User: Which surface of the target does this minibinder cover? The target is an Hpt domain-containing protein from Zoogloea.

Target sequence: MTDNPLTTPLTGTLVDWQALEAQFKGKTRFVTGLAEKALKQYRSSAEQLHAMAAGSGDYPEISFLAHSIKGTAGTLKADLVHNQASETDLAARAARPECRNMAGDLAELLEALMVELEARIRNQPA

Starting binder: SLSGEELVEFLEKMKKKPGNPKDEIVKELEKFLANPEAVLKITEKQIVDLLFILYEFPAYQNIEPSDPKVVEVQKLLLEILDKKEELEKAQ

Structure prediction before any mutation:
Amino acid sequence: MTDNPLTTPLTGTLVDWQALEAQFKGKTRFVTGLAEKALKQYRSSAEQLHAMAAGSGDYPEISFLAHSIKGTAGTLKADLVHNQASETDLAARAARPECRNMAGDLAELLEALMVELEARIRNQPA
Amino acid sequence: SLSGEELVEFLEKMKKKPGNPKDEIVKELEKFLANPEAVLKITEKQIVDLLFILYEFPAYQNIEPSDPKVVEVQKLLLEILDKKEELEKAQ
């Protein structure tokens, strides 16, 4: 997909935090709760995706995991992760072997997202 | 009606059912929203859990997150959160 040639306004961040907070009416602690939940899930997901890139699991398993990440990243306003997960899911459903390389790329994006989530959680007051 | 914990369990069970459980989920969320005692007791963590379970459904593999029915379920979860806060202020 070529619809995102200028990520300049979003360079260096994966989550549109302003949009996310606005969607949840400025409920900052709830948004932090979303980040905490996602971080816990993504630790396991990143490990699984790396294993899948190396040949673990069948294509339906890759599709299921990518679909879950697509949904949760969409909820977090993390469009780059959402889009990669969507493409990985579609490739896996079509039984395309390149979905494994896509899963590896997704794992790397997910790890970058996890760093951003950790920073949000660490920097929010209790 | 269901407690927050039972509602999470209900959605986890719906992931295993064949077909599209969206209308059944909406019905249970509307019933939950109409029960002030349940709404007061549900935690924000449980509402977060419900949001994330929704996107794990195999039946939603063919439905984008922007689909109006997906958005309808998310809106109901947000209404539960809003009503919980409203009821807490009244106490």

Expert: It covers a mostly helical face, where the target's nonpolar Phe24, Phe30 and Leu34 lie among lysines and polar residues such as Gln41 and His67. Binder helices 4 and 5 supply most contacts. All structures and binding changes here are computed predictions, with nothing measured at the bench.

User: Binder Ile47, in helix 4, rests on target Phe30. What is the binding consequence of p.Ile47Glu?

Expert: Decline, as predicted. Glutamate only grazes target Arg29, and other contacts with target Phe30 and Lys27 disappear. A charged group probably suits the aromatic ring poorly. The start remains the working design.

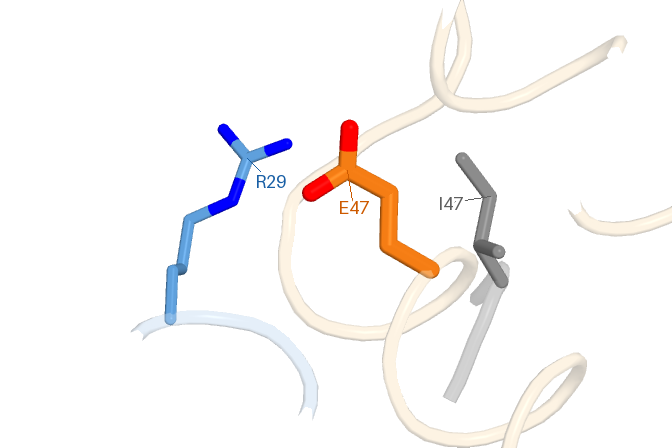
The p.Ile47Glu site near target Arg29, with the old binder overlaid on the new pose: old side chain gray, new orange, target residues blue. Each close-up shows one of several predicted models, with close polar atoms joined by dashes; a bond that most other predictions lack is treated as absent in the text.

User: Binder Leu81, in helix 5, touches target Lys27 and Phe30. What's the verdict on p.Leu81Val?

Expert: Neutral, with predicted binding about the same. Valine keeps both partners while contacts shift elsewhere, so a smaller nonpolar group seems adequate. Leucine stays.

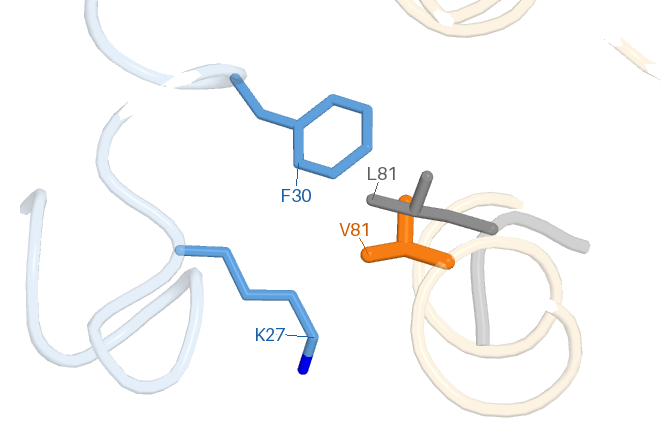
The p.Leu81Val site with target Lys27 and Phe30.

User: Binder Leu78, also in helix 5, lies against target Phe24. Would p.Leu78Val be worth keeping?

Expert: Not especially; modelled binding barely changes. Valine still meets target Phe24 and also touches Lys25, apparently doing much the same job as leucine.

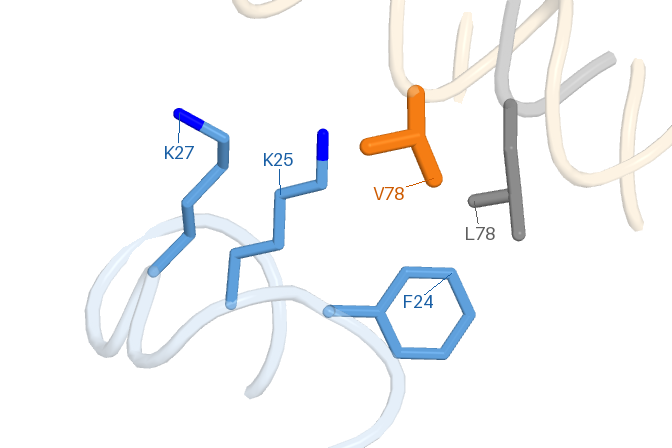
The p.Leu78Val site with target Phe24, Lys25 and Lys27.

User: At that same contact with target Phe24, does p.Leu78Arg improve binding, or is it a liability?

Expert: It greatly improves predicted binding, and this mutant becomes the working design. Arginine lies along target Gln23 and Phe24. Elsewhere, binder Tyr55, Tyr60 and Gln61 gain contacts with target Ser68, His67 and Phe64, respectively. Arginine's long stem may preserve the packing while reaching farther than leucine or valine.

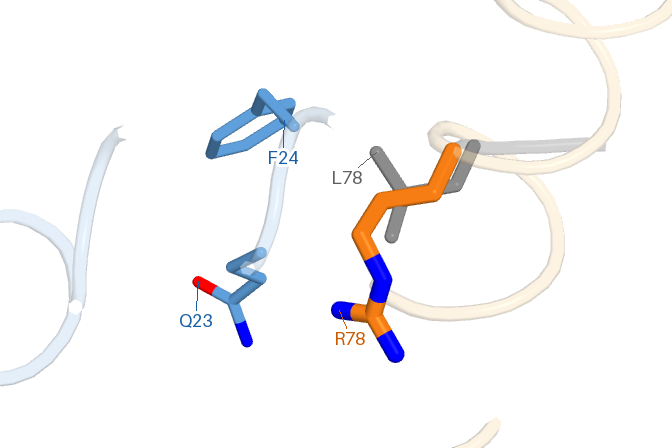
The p.Leu78Arg site with target Gln23 and Phe24.

User: Binder Tyr55, in helix 4, touches target Gly71 and Thr72 and hydrogen-bonds to Thr75 and, through its backbone, Ser68. What verdict describes p.Tyr55Gly?

Expert: Improvement, in the prediction, so it joins the working design. Glycine only skims those residues, but binder Phe52 gains target Leu76, and binder Ala59 gains target Phe64 and His67, although binder Tyr60 and Gln61 lose contacts. Removing the bulky ring may let the helix settle more snugly.

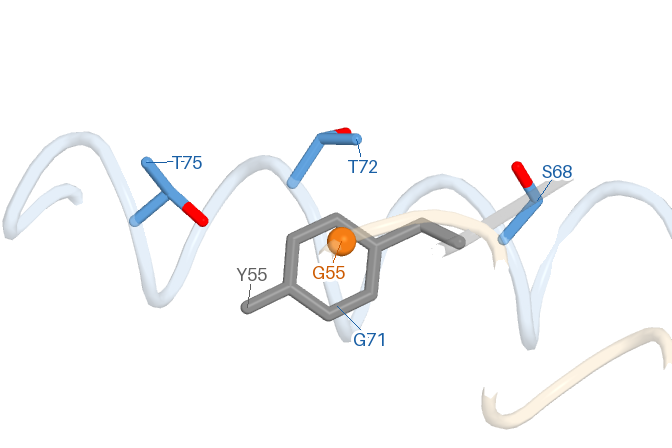
The p.Tyr55Gly site with target Ser68, Gly71, Thr72 and Thr75.

User: Binder Glu64, in a loop, forms a salt bridge with target Lys70. What's the verdict on p.Glu64Ile?

Expert: Unfavourable, with much weaker binding predicted. Isoleucine finds no lasting partner, and binder Ala59 loses its packing, despite new contacts with target His67 elsewhere. The charge pair probably anchors this loop, so glutamate stays.

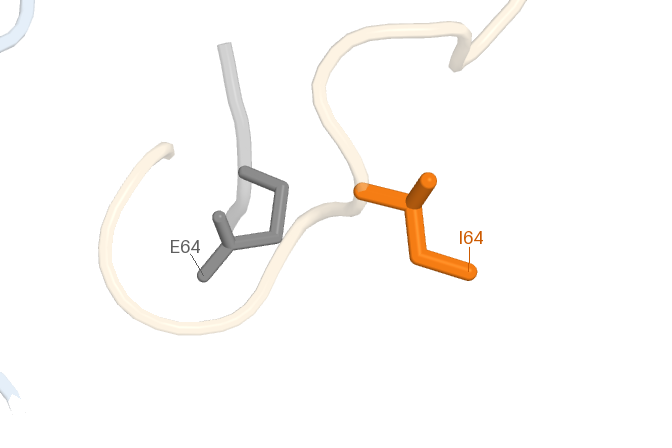
The p.Glu64Ile site, with the old binder overlaid on the new pose.

User: Binder Asp82, in helix 5, pairs with the charges of target Lys25 and Lys27. Would p.Asp82Gly be worth adopting?

Expert: Not especially; computed binding hardly moves, although glycine makes no stable contact. These salt bridges may add little, perhaps because water competes for the charges.

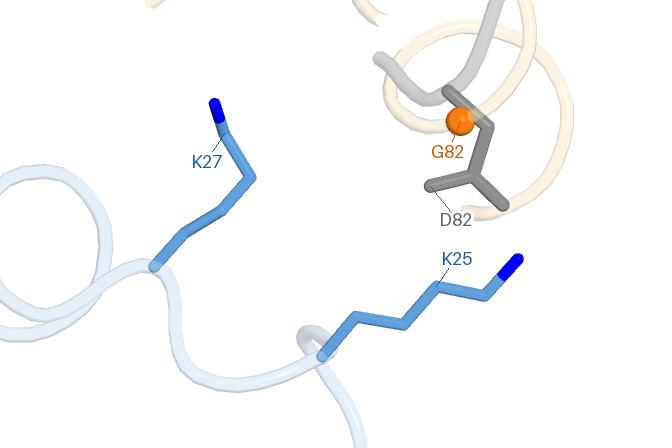
The p.Asp82Gly site with target Lys25 and Lys27.

User: Binder Ile63, in the loop, makes a backbone hydrogen bond to target His67. Is p.Ile63Leu a help or a liability?

Expert: Neither; it's predicted to be neutral and is left out. Leucine keeps the bond, which makes sense for an interaction that does not use the side chain.

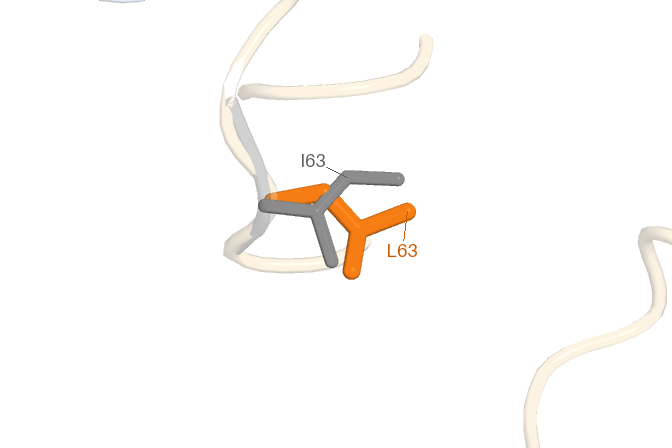
The p.Ile63Leu site in close-up.

User: Next door, binder Asn62 hydrogen-bonds to target Arg93. What effect does p.Asn62Arg have?

Expert: None, essentially, on predicted binding. Arginine gives up that bond and only brushes target His67, suggesting the bond is dispensable. The working design keeps asparagine.

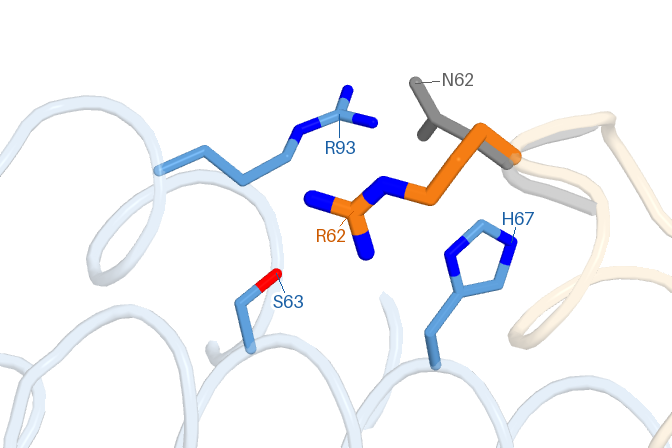
The p.Asn62Arg site with target Ser63, His67 and Arg93.

User: Binder Tyr60, in helix 4, leans on target Phe64. How does p.Tyr60Thr fare?

Expert: Unfavourably, with weaker modelled binding, so tyrosine stays. Threonine has no persistent contact, and binder Asn62 loses its bond to target Arg93. The short side chain probably cannot replace packing between two rings.

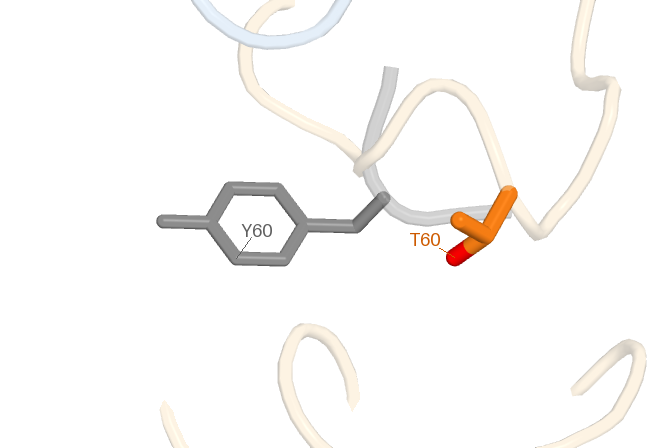
The p.Tyr60Thr site, with the old binder overlaid on the new pose.

User: Binder Leu51, in helix 4, sits against target Phe24 and Phe30. Would p.Leu51Phe be worth keeping?

Expert: Not especially; expected binding is much the same. Phenylalanine retains both partners and adds target Thr75. The patch seems to accommodate a larger nonpolar group without rewarding it.

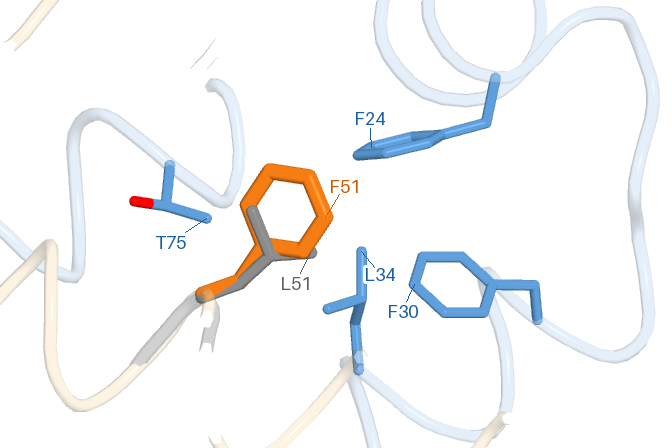
The p.Leu51Phe site with target Phe24, Phe30, Leu34 and Thr75.

User: Binder Asp49, in helix 4, forms a salt bridge with target Lys37. Does p.Asp49Asn improve binding or harm it?

Expert: Neither, by prediction, and aspartate stays. Asparagine hydrogen-bonds to the same lysine, so an uncharged polar partner appears sufficient.

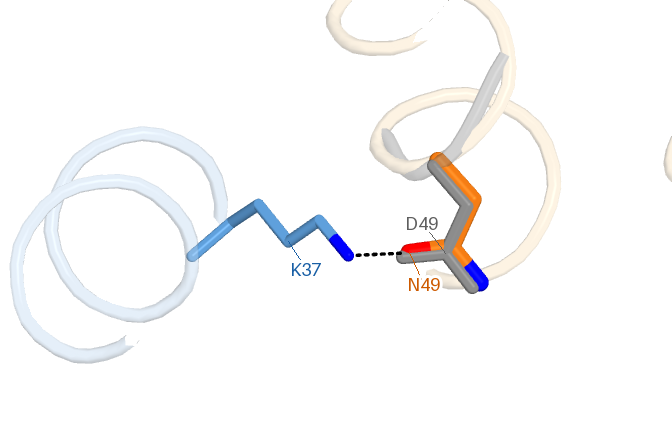
The p.Asp49Asn site with target Lys37.

User: Binder Phe52, in helix 4, nestles among target Leu34, Lys37, Ala38, Thr72 and Leu76. A verdict on p.Phe52Gln?

Expert: Decline, in computed binding. Glutamine retains only target Lys37 from that set and hydrogen-bonds to target Gln41, which loses its bond to binder Glu56. A polar amide probably fills this largely nonpolar pocket poorly. Phenylalanine stays.

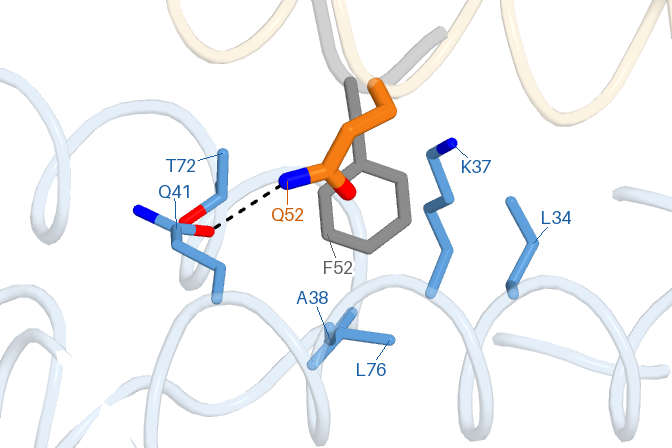
The p.Phe52Gln site with target Leu34, Lys37, Ala38, Gln41, Thr72 and Leu76.

User: Returning to binder Asn62 and its hydrogen bond with target Arg93, what's the verdict on p.Asn62Asp?

Expert: Neutral. Predicted binding is about level, so the working design stands. Aspartate forms a salt bridge with that arginine, but this position seems to matter little whichever charge it carries.

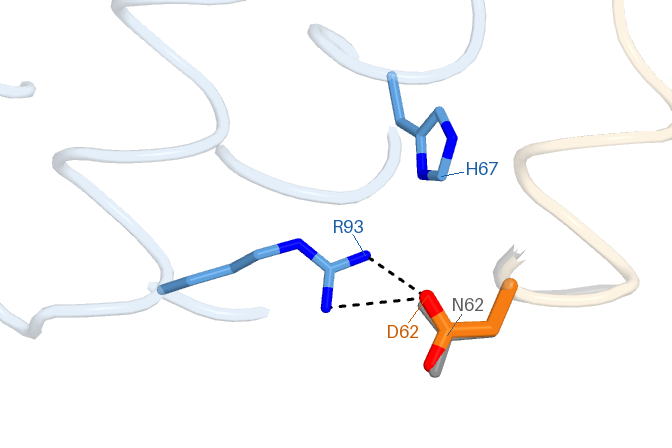
The p.Asn62Asp site with target His67 and Arg93.

User: Binder Leu81 now touches target Phe24, Lys27 and Phe30. Would p.Leu81Ser be worth adopting?

Expert: No, predicted binding falls sharply. Serine hydrogen-bonds to target Lys27 but leaves both rings, and binder Arg78 also loses target Phe24. Since valine is tolerated in the starting design, the need here is probably for nonpolar surface more than for leucine's exact shape.

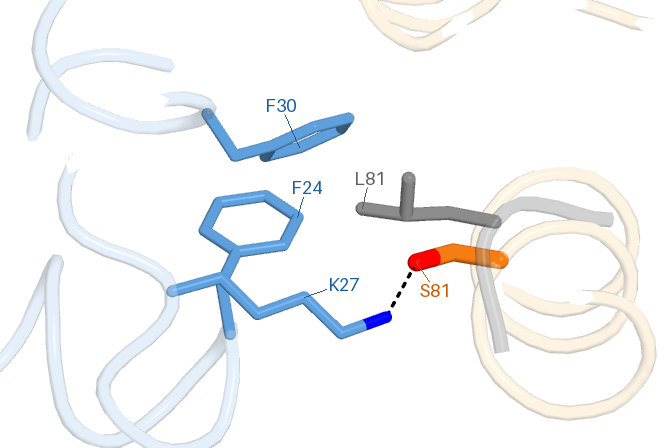
The p.Leu81Ser site with target Phe24, Lys27 and Phe30.

User: Binder Tyr60 still rests on target Phe64. Is p.Tyr60Lys an improvement or a liability?

Expert: It's a predicted liability and is set aside. Lysine holds no steady contact, while binder Ala59 loses target Ser68 and binder Pro65 loses target Gly71. As with threonine, the missing ring is the likely cause.

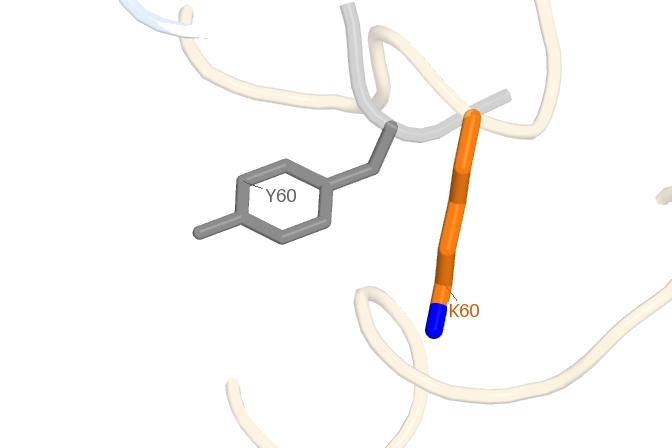
The p.Tyr60Lys site, with the old binder overlaid on the new pose.

User: Which design ranks highest overall?

Expert: The mutant carrying p.Tyr55Gly+p.Leu78Arg. It is predicted to bind far better than the start, and its interface is modelled with confidence.

Its sequence: SLSGEELVEFLEKMKKKPGNPKDEIVKELEKFLANPEAVLKITEKQIVDLLFILGEFPAYQNIEPSDPKVVEVQKLLREILDKKEELEKAQ

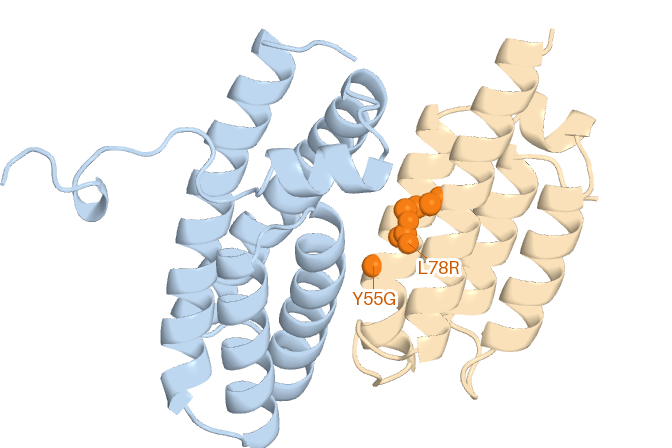
The whole complex, target pale blue and binder pale orange, with the p.Tyr55Gly+p.Leu78Arg changes as orange spheres.

User: What does this target want from a binder?

Expert: The predictions favour nonpolar side chains at binder positions 47 and 81, against the target's Phe30 region, and aromatic rings at binder positions 52 and 60, facing the target's Leu34 pocket and Phe64. They also favour an acidic binder residue 64 opposite target Lys70, a long arginine at binder position 78 beside target Gln23 and Phe24, and glycine over tyrosine at binder position 55.

Binder positions 49, 51, 62, 63 and 82 tolerate the mutations tried, so a visible contact is not always an important one. The predictions argue against putting polar or charged groups in place of the nonpolar and aromatic anchors, and against removing the charge that faces target Lys70.